# Mutating a nanobody against an MmcQ/YjbR family protein

The target is a predicted DNA-binding protein of the MmcQ/YjbR family, from Actinomycetes.

Target sequence: MDAQKLQQIAGDCAADLPGTDLERRSAPDWDLYKVRGKVFLLMTDLPGHPVVILKADPDHAAALREQHSDITPGYHMNKTHWITVEGGGTVDEELVKELVVGSYRLVVDGLPRSLRPTGV

Starting nanobody, numbered sequentially along the chain: EVQLQASGGGLVQAGGSLRLSCAASRSVSDMIFMGWYRQAPGKQRELVASIFSDGAIKYPDSVKGRFAISRDNAENTVYLQMNSLKPEDTAVYYCNTVDGDFDEFWGQGTQVTVSS

Computed backbone of the complex, before any changes:
């Protein structure tokens, strides 16, 4: 999948999730998708190419990295719970959507019940 | 929560140097991003130096070659060495960090004043 298309699909998917806010930060150039102030999707070109950064369970993240050359440990950090998707490999549109929703649910599950968006 | 304490500002003549320090209450090795920003009165805040956890460093053209960011993981401190200072470098300087869950933390500002 083309890296520009990857970001378009991930961003469109995230924007439809309940309670999502987008913060466009210009220094560093980060697009941060948040639910109740917590990031579940980051999009950036800072590595020199478009990437999508998502939260995943540690075991699932390890399996994804084994199966997909375009999935690597989280860019710059918390490599146990975050993955980077670069595109140009075996990741397709349906997997991207699944990963975005999965990241969102992981973050929402960490919220107090009173703060969770309606319907989730 | 991370607390950041910025220090090292002051008054200096053009052409001079200052070293800013940003001491963190938690290990800086846990941070994905550490940055210095500045804001002059009536201006937007701007990034002047950044360092990522993998050691990648960036500067805008306005300070490149004059400013140097570094970190000391043992002291949990980030530094900004500012050389060849110009009056246009006058601003309040803020340090910022982002942790591995993308939570952002800001220090108090430290005033840098460069006289001609």
């Amino acid at each position: 999948m083309d890296a520009q298309k990857l970001q378009q699909i991930a961003g469109d998917c995230a924007a439809d999730l309940p309670g999502t806010d987008l913060e466009r930060r210009s220094a560093p150039d980060w697009d941060l998708y948040k639910v109740r102030g917590k990031v579940f999707l980051l999009m950036t070109d800072l590595p020199g190419h478009p990437v999508v950064i998502l939260k995943a369970d540690p075991d699932h993240a390890a399996a994804l990295r084994e199966q997909h050359s375009d999935i690597t440990p989280g860019y710059h950090m918390n490599k146990t719970h975050w993955i980077t998707v670069e595109g140009g490999g075996t990741v397709d549109e349906e997997l991207v959507k699944e990963l975005v929703v999965g990241s969102y649910r992981l973050v929402v599950d960490g919220l107090p019940r009173s703060l969770r968006p309606t319907g989730v | 929560e991370v607390q950041l304490q910025a220090s090292g500002g002051g008054l200096v003549q053009a052409g001079g140097s200052l070293r800013l320090s940003c001491a963190a209450s938690r290990s800086v090795s846990d941070m994905i991003f550490m940055g210095w920003y500045r804001q002059a009165p009536g201006k937007q805040r701007e990034l002047v130096a950044s360092i990522f956890s993998d050691g990648a460093i960036k500067y805008p053209d306005s300070v490149k070659g004059r400013f140097a960011i570094s970190r000391d993981n043992a002291e949990n401190t980030v530094y900004l060495q500012m050389n060849s200072l110009k009056p246009e470098d006058t601003a309040v300087y803020y340090c910022n960090t982002v942790d591995g869950d993308f939570d952002e933390f800001w220090g108090q500002g430290t005033q840098v004043t460069v006289s001609s």

All structures here are models, and every effect on binding is predicted from them rather than measured.

## I32L/F33M/F52T

The mutant I32L/F33M/F52T scores below the starting nanobody, which remains the working design. In CDR1, L32 keeps isoleucine's contact with target H76, but M33 reaches only target P28, where phenylalanine also met W30. In CDR2, the small T52 lets go of target L46. The nanobody shifts, gaining CDR3 contacts while framework Y37 loses target R25 and A27, apparently a poor exchange.

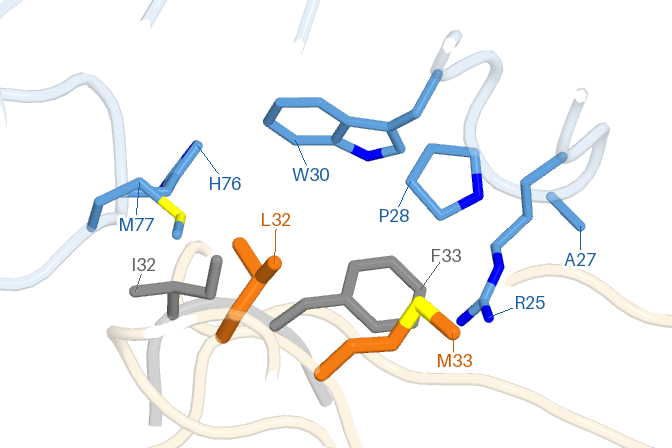
I32L and F33M, with old side chains in gray, new ones in orange, and target residues including P28, W30 and H76 in blue. The close-ups each come from a single predicted structure, whose polar contacts are dashed; the description keeps to bonds found in a majority of the models.

## F52R/G100S/E104Q

The calculation strongly disfavors F52R/G100S/E104Q and finds no reliable binding mode for it. Arginine puts a charge where F52 lay against target L46, serine restricts a CDR3 glycine, and glutamine cannot keep the salt bridge from E104 to target R25. Any of these could outweigh relieving the repulsion between binder E104 and target E23.

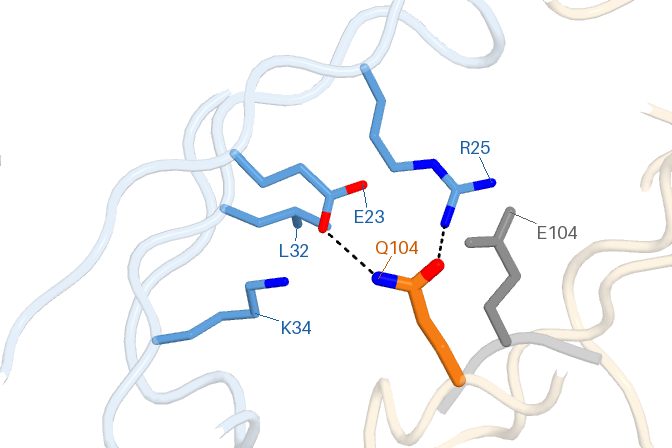
E104Q beside target E23, R25, L32 and K34.

## D54N/D101V

D54N/D101V underperforms badly in silico. Neither aspartate looks important beforehand: D54 in CDR2 has no consistent partner, and D101 in CDR3 only grazes target W82. Yet the mutant cannot be placed with confidence, a result those sparse contacts do not explain.

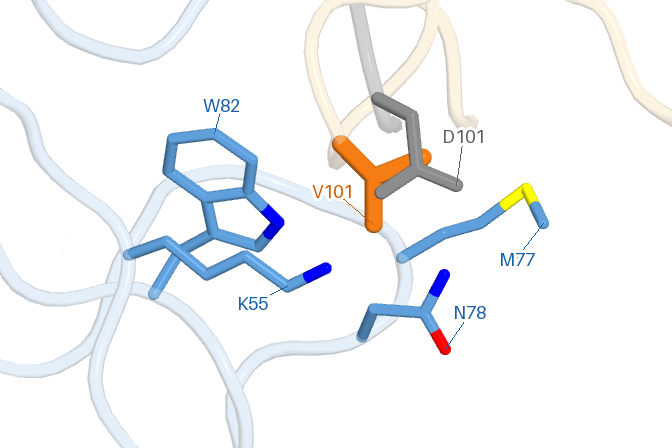
D101V with target K55, M77, N78 and W82.

## F52Y/G100R/D101G

With F52Y/G100R/D101G, predicted binding is much weaker and the docking uncertain. Tyrosine adds a hydroxyl to the ring that touched target L46, while the other mutations replace residues that brushed target W82. Moving the glycine along CDR3 and introducing a bulky cation may reshape the loop, though the effects cannot be separated.

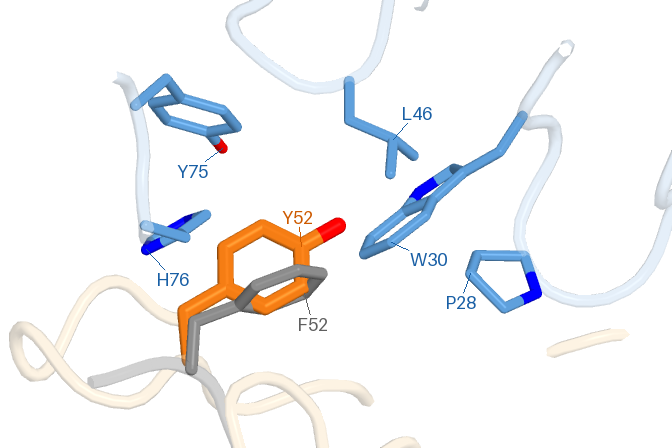
F52Y among target P28, W30, L46, Y75 and H76.

## I32V/E104P

I32V/E104P scores below the working design, and no dependable complex emerges. Valine shortens the side chain that rested on target H76. Proline removes the salt bridge to target R25 and constrains the backbone at the end of CDR3, which makes it the likelier culprit on chemical grounds.

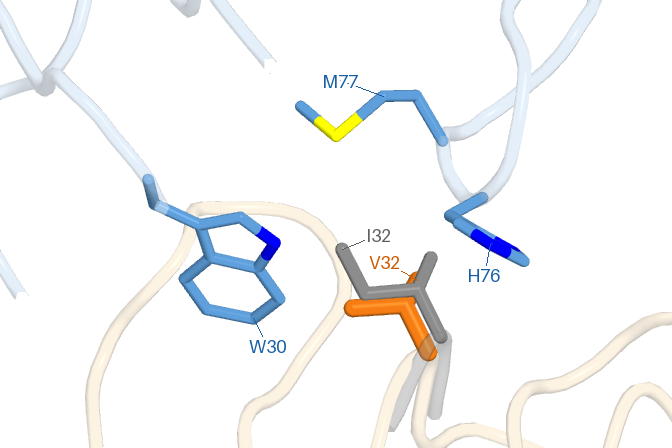
I32V near target W30, H76 and M77.

## M34N/F102Y

M34N/F102Y outperforms the starting nanobody in silico and becomes the working design. Binder F102 sits in a hydrophobic patch formed by target V39, L42, I53 and W82; tyrosine keeps those contacts and also reaches W30 and M77. Elsewhere, binder F33 loses target W30, and binder F52 leaves target L46. The wider reach of tyrosine is a plausible source of the gain. Residue 34 in CDR1 has no lasting target contact in either form, but it could contribute through loop shape.

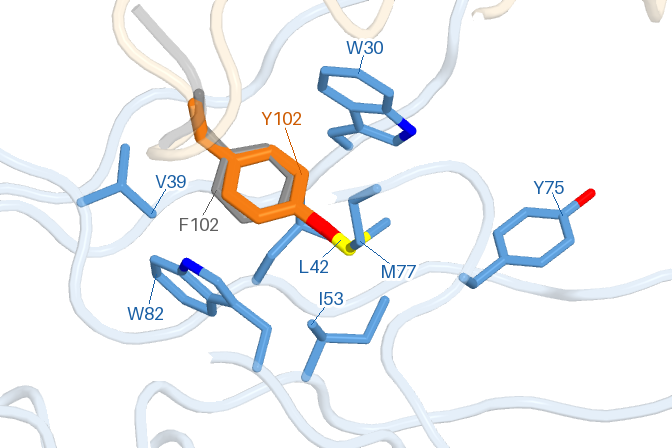
F102Y with target W30, V39, L42, I53, Y75, M77 and W82.

## F33Y

F33Y scores about level with the working design and is not kept. Either ring lies against target P28, a familiar pairing of aromatic and proline, and the hydroxyl finds no new partner.

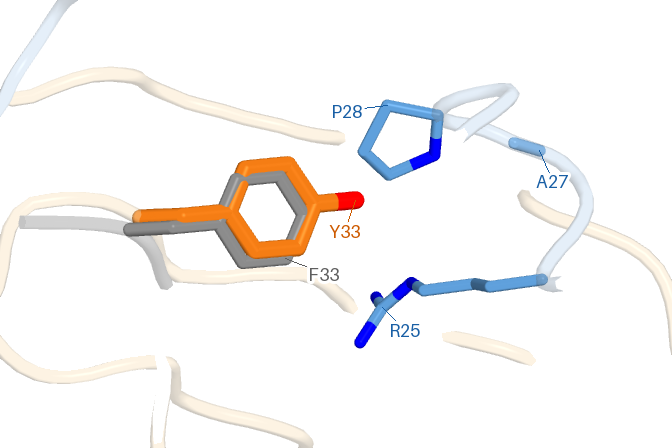
F33Y next to target R25, A27 and P28.

## F33I

F33I is predicted to bind more weakly. Isoleucine still touches target P28, but the surrounding contacts rearrange. Binder Y37 and N96 lose hydrogen bonds to the target's A27 backbone and R25, respectively, and binder V98 comes off target W30. New contacts from binder I32, G100 and Y102 evidently do not compensate. Since tyrosine is tolerated, a flat ring seems to seat this loop better than a branched aliphatic side chain.

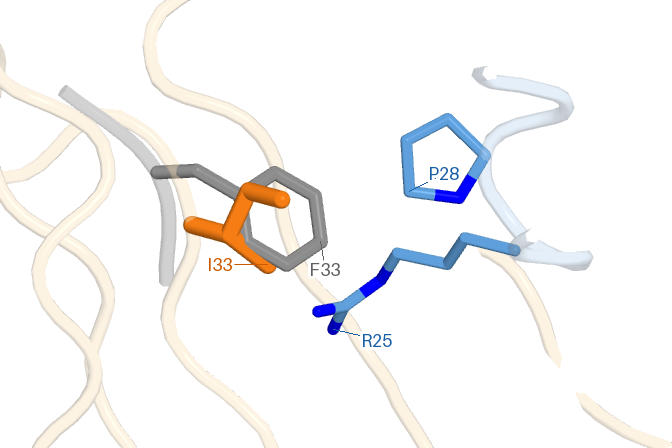
F33I alongside target R25 and P28.

## D101V

On its own, D101V falls far below the working design in the calculation. In this background the aspartate hydrogen-bonds to target W82, which a valine side chain cannot do, and the mutant has no well-defined position on the target. This suggests that valine could also have been enough to undermine D54N/D101V.

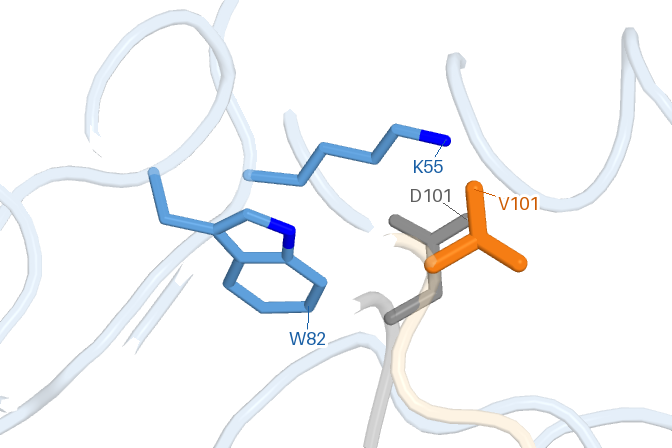
D101V opposite target K55 and W82.

## I32P/Y102F

I32P/Y102F underperforms in silico. Proline keeps isoleucine's contact with target M77 but gives up H76. Phenylalanine stays in the hydrophobic patch and loses target W30, which binder F33 picks up again. The cost could come from a stiffer CDR1, the missing hydroxyl, or both.

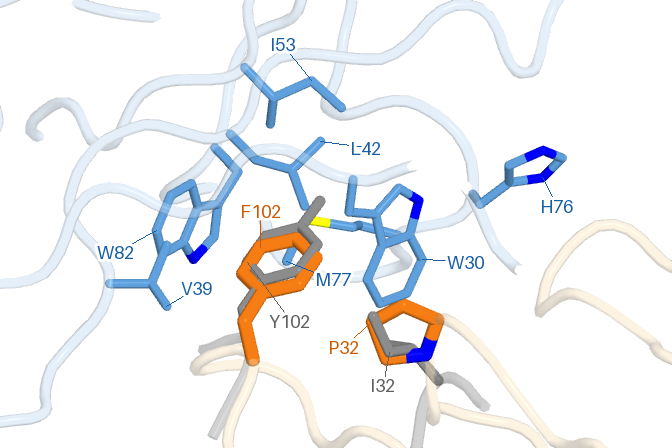
I32P and Y102F with target residues including W30, V39, H76, M77 and W82.

## D101Y

D101Y is heavily disfavored by the calculation and yields no trustworthy complex. Tyrosine can form hydrogen bonds, but it is neutral and far longer than the aspartate that bonded to target W82. Taken with valine, this points to a need for a small acidic side chain, perhaps helped by the nearby target K55.

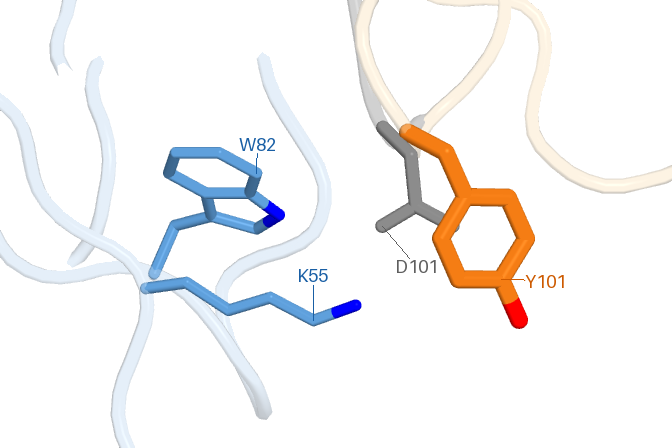
D101Y, overlaid on the earlier design's pose, with target K55 and W82.

## G100T

G100T is predicted to weaken binding. The glycine makes a backbone hydrogen bond to target W82, whereas threonine only skims M77, N78 and W82. A β-branched residue probably hinders the close approach or backbone geometry that this bond needs.

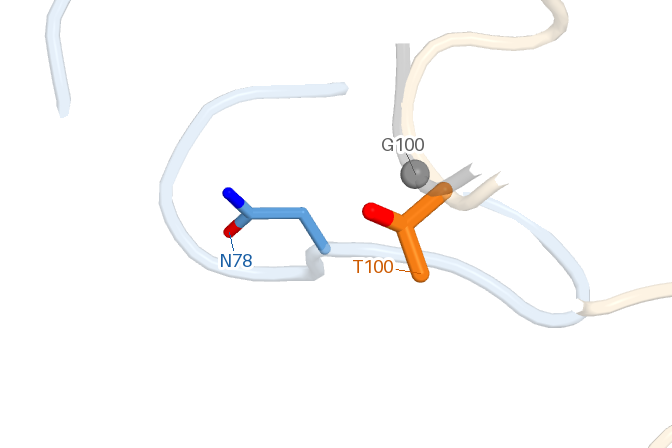
G100T beside target N78.

## I32L/F52W/E104V

I32L/F52W/E104V scores far below the working design, with no convincing placement. Before mutation, binder I32 contacts target H76 and M77, and binder F52 contacts target W30 and H76, so neighboring hydrophobic contacts change shape together. Valine also removes the salt bridge to target R25. Each mutant lacking E104 has lost ground, though always with other mutations present.

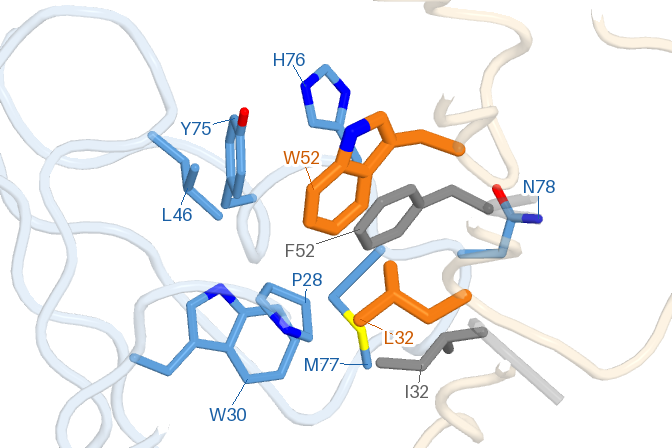
I32L and F52W amid target residues including P28, W30, H76 and M77.

## F52L

The calculation disfavors F52L. Phenylalanine spans target W30 and H76, while leucine touches only P28. Some hydrogen bonds form elsewhere, but binder Y37 loses its bond to the target A27 backbone, and binder V98 and Y102 lose target W30 and I53, respectively. As at position 33, the ring appears to help position the rest of the interface.

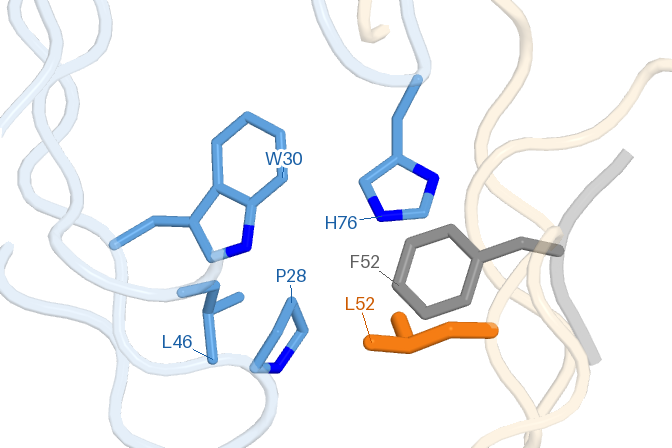
F52L with target P28, W30, L46 and H76.

## F52W/D103E

F52W/D103E is expected to bind more weakly than the working design. Tryptophan keeps target W30 and H76 and adds P28 and L46, and glutamate preserves the CDR3 salt bridge to target K38. The visible loss is the hydrogen bond from binder N96 to target R25. Either larger side chain may nudge the nanobody out of register, so touching more of the target need not help.

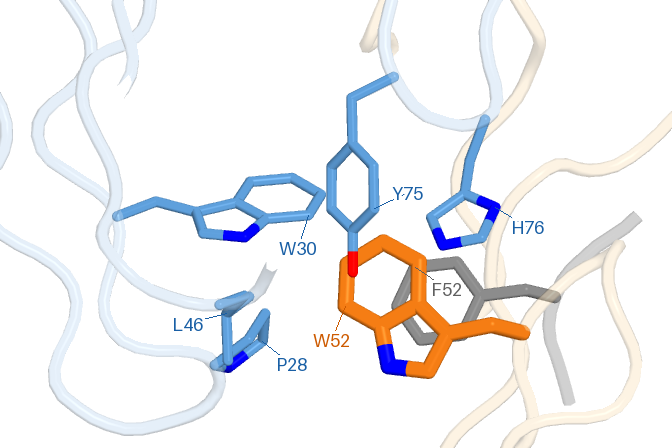
F52W against target P28, W30, L46, Y75 and H76.

## D54N/G100P/Y102N

D54N/G100P/Y102N underperforms by a wide margin in silico, and its binding mode is unresolved. N54 neutralizes an aspartate that now hydrogen-bonds to target H76, and proline constrains the backbone that bonded to target W82. N102 is small and polar, a poor match for the hydrophobic patch. Any of these could account for the drop.

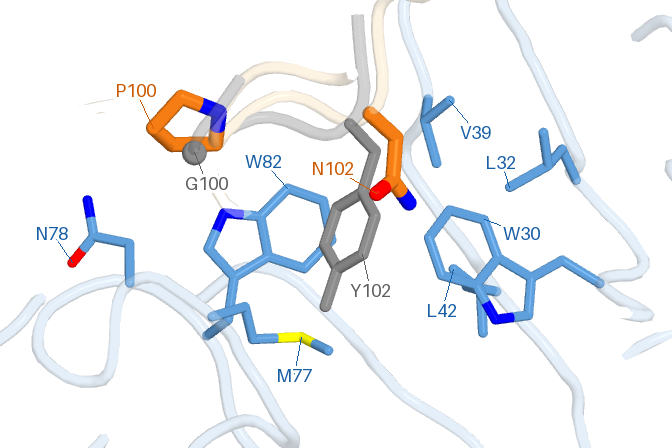
G100P and Y102N, overlaid on the earlier design's pose, with target residues including V39, L42, M77 and W82.

## N34M/S53G/Y102F

Much weaker binding is predicted for N34M/S53G/Y102F, which amounts to the starting sequence plus S53G. Glycine loses the serine's hydrogen bond to the target H76 backbone, and binder F52 moves from target H76 to L46. Target W30 trades binder residue 102 for F33, while residue 34 still has no regular partner. A looser hold of CDR2 on target H76 is a reasonable explanation, but it is confounded with undoing the earlier gain.

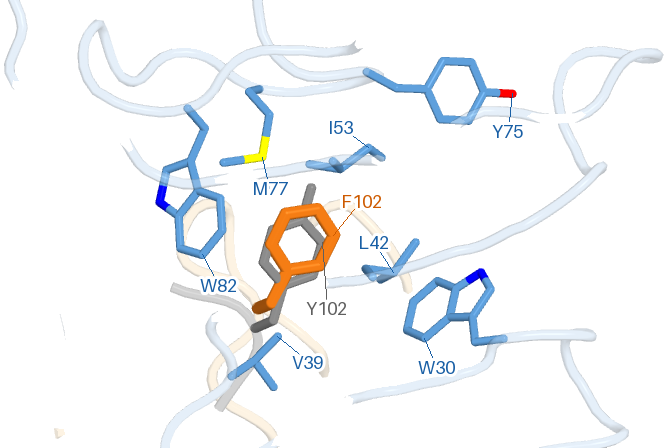
Y102F among target W30, V39, L42, I53, Y75, M77 and W82.

## D99N

D99N is favored by the calculation and joins M34N/F102Y in the working design. Neither aspartate nor asparagine at this CDR3 position engages the target consistently, so the contacts do not explain the gain. Removing a charge from a very acidic loop might steady its conformation.

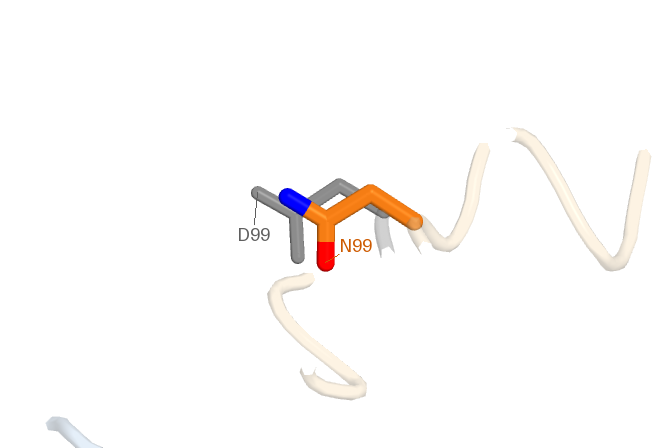
D99N, with no target residue close enough to be drawn.

## F33Y/N96E/Y102F

F33Y/N96E/Y102F is predicted to bind much more tightly and is carried forward. At the base of CDR3, E96 turns a hydrogen bond with target R25 into a salt bridge. Y33 stays on target P28, now joined by binder F52. F102 keeps target V39, L42, I53 and W82, the tyrosine's partners in the N99 background, and adds Y75. The salt bridge is the most tempting explanation, since F33Y alone was neutral and Y102F appeared in disfavored mutants, but no mutant isolates N96E.

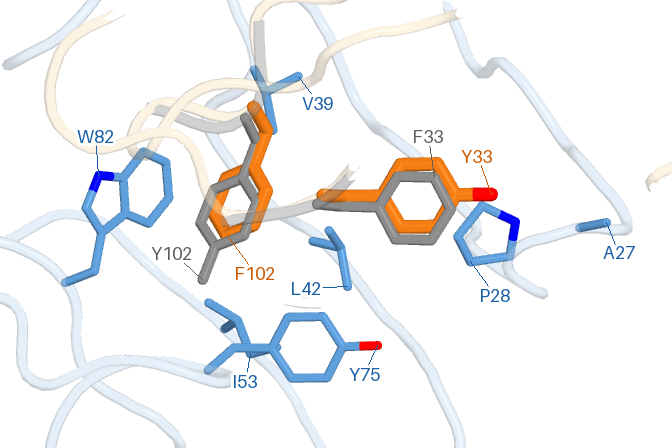
F33Y and Y102F with target A27, P28, V39, L42, I53, Y75 and W82.

## F33Y/M34N/N96E/D99N

The best design overall carries F33Y/M34N/N96E/D99N, with position 102 back at phenylalanine. It scores far above the starting nanobody, and its interface is predicted with confidence.

Final sequence: EVQLQASGGGLVQAGGSLRLSCAASRSVSDMIYNGWYRQAPGKQRELVASIFSDGAIKYPDSVKGRFAISRDNAENTVYLQMNSLKPEDTAVYYCETVNGDFDEFWGQGTQVTVSS

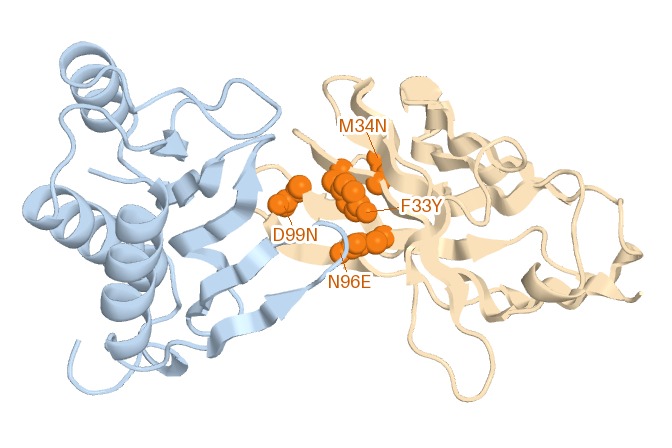
The whole final complex, with the target in pale blue, the binder in pale orange and side chains that differ from the start as orange spheres.

Against this target, the predictions favor an aromatic residue at binder position 102, phenylalanine or tyrosine, on the patch around target V39, L42, I53 and W82. Just before it, they favor G100 and D101, both hydrogen-bonded to target W82, and asparagine over aspartate at 99.

They also favor acids facing the target's basic residues. Binder E96 and E104 pair with target R25, and E104 also reaches target K34, despite sitting near E23. Binder D103 meets target K38, and binder D30 meets target K79. Framework Y37 adds hydrogen bonds to target R25 and the A27 backbone.

In CDR1 and CDR2, the preferred arrangement is phenylalanine or tyrosine at 33 against target P28, and phenylalanine at 52 across target P28, W30 and H76. Binder I32 rests on target M77, while S53 and D54 hydrogen-bond to target H76.

The calculations argue against aliphatic replacements at 33 or 52, bulk at 100, and hydrophobic or aromatic residues at 101. Less directly, because the evidence comes from combined mutations, they also discourage tryptophan at 52 and removing the acid at 104.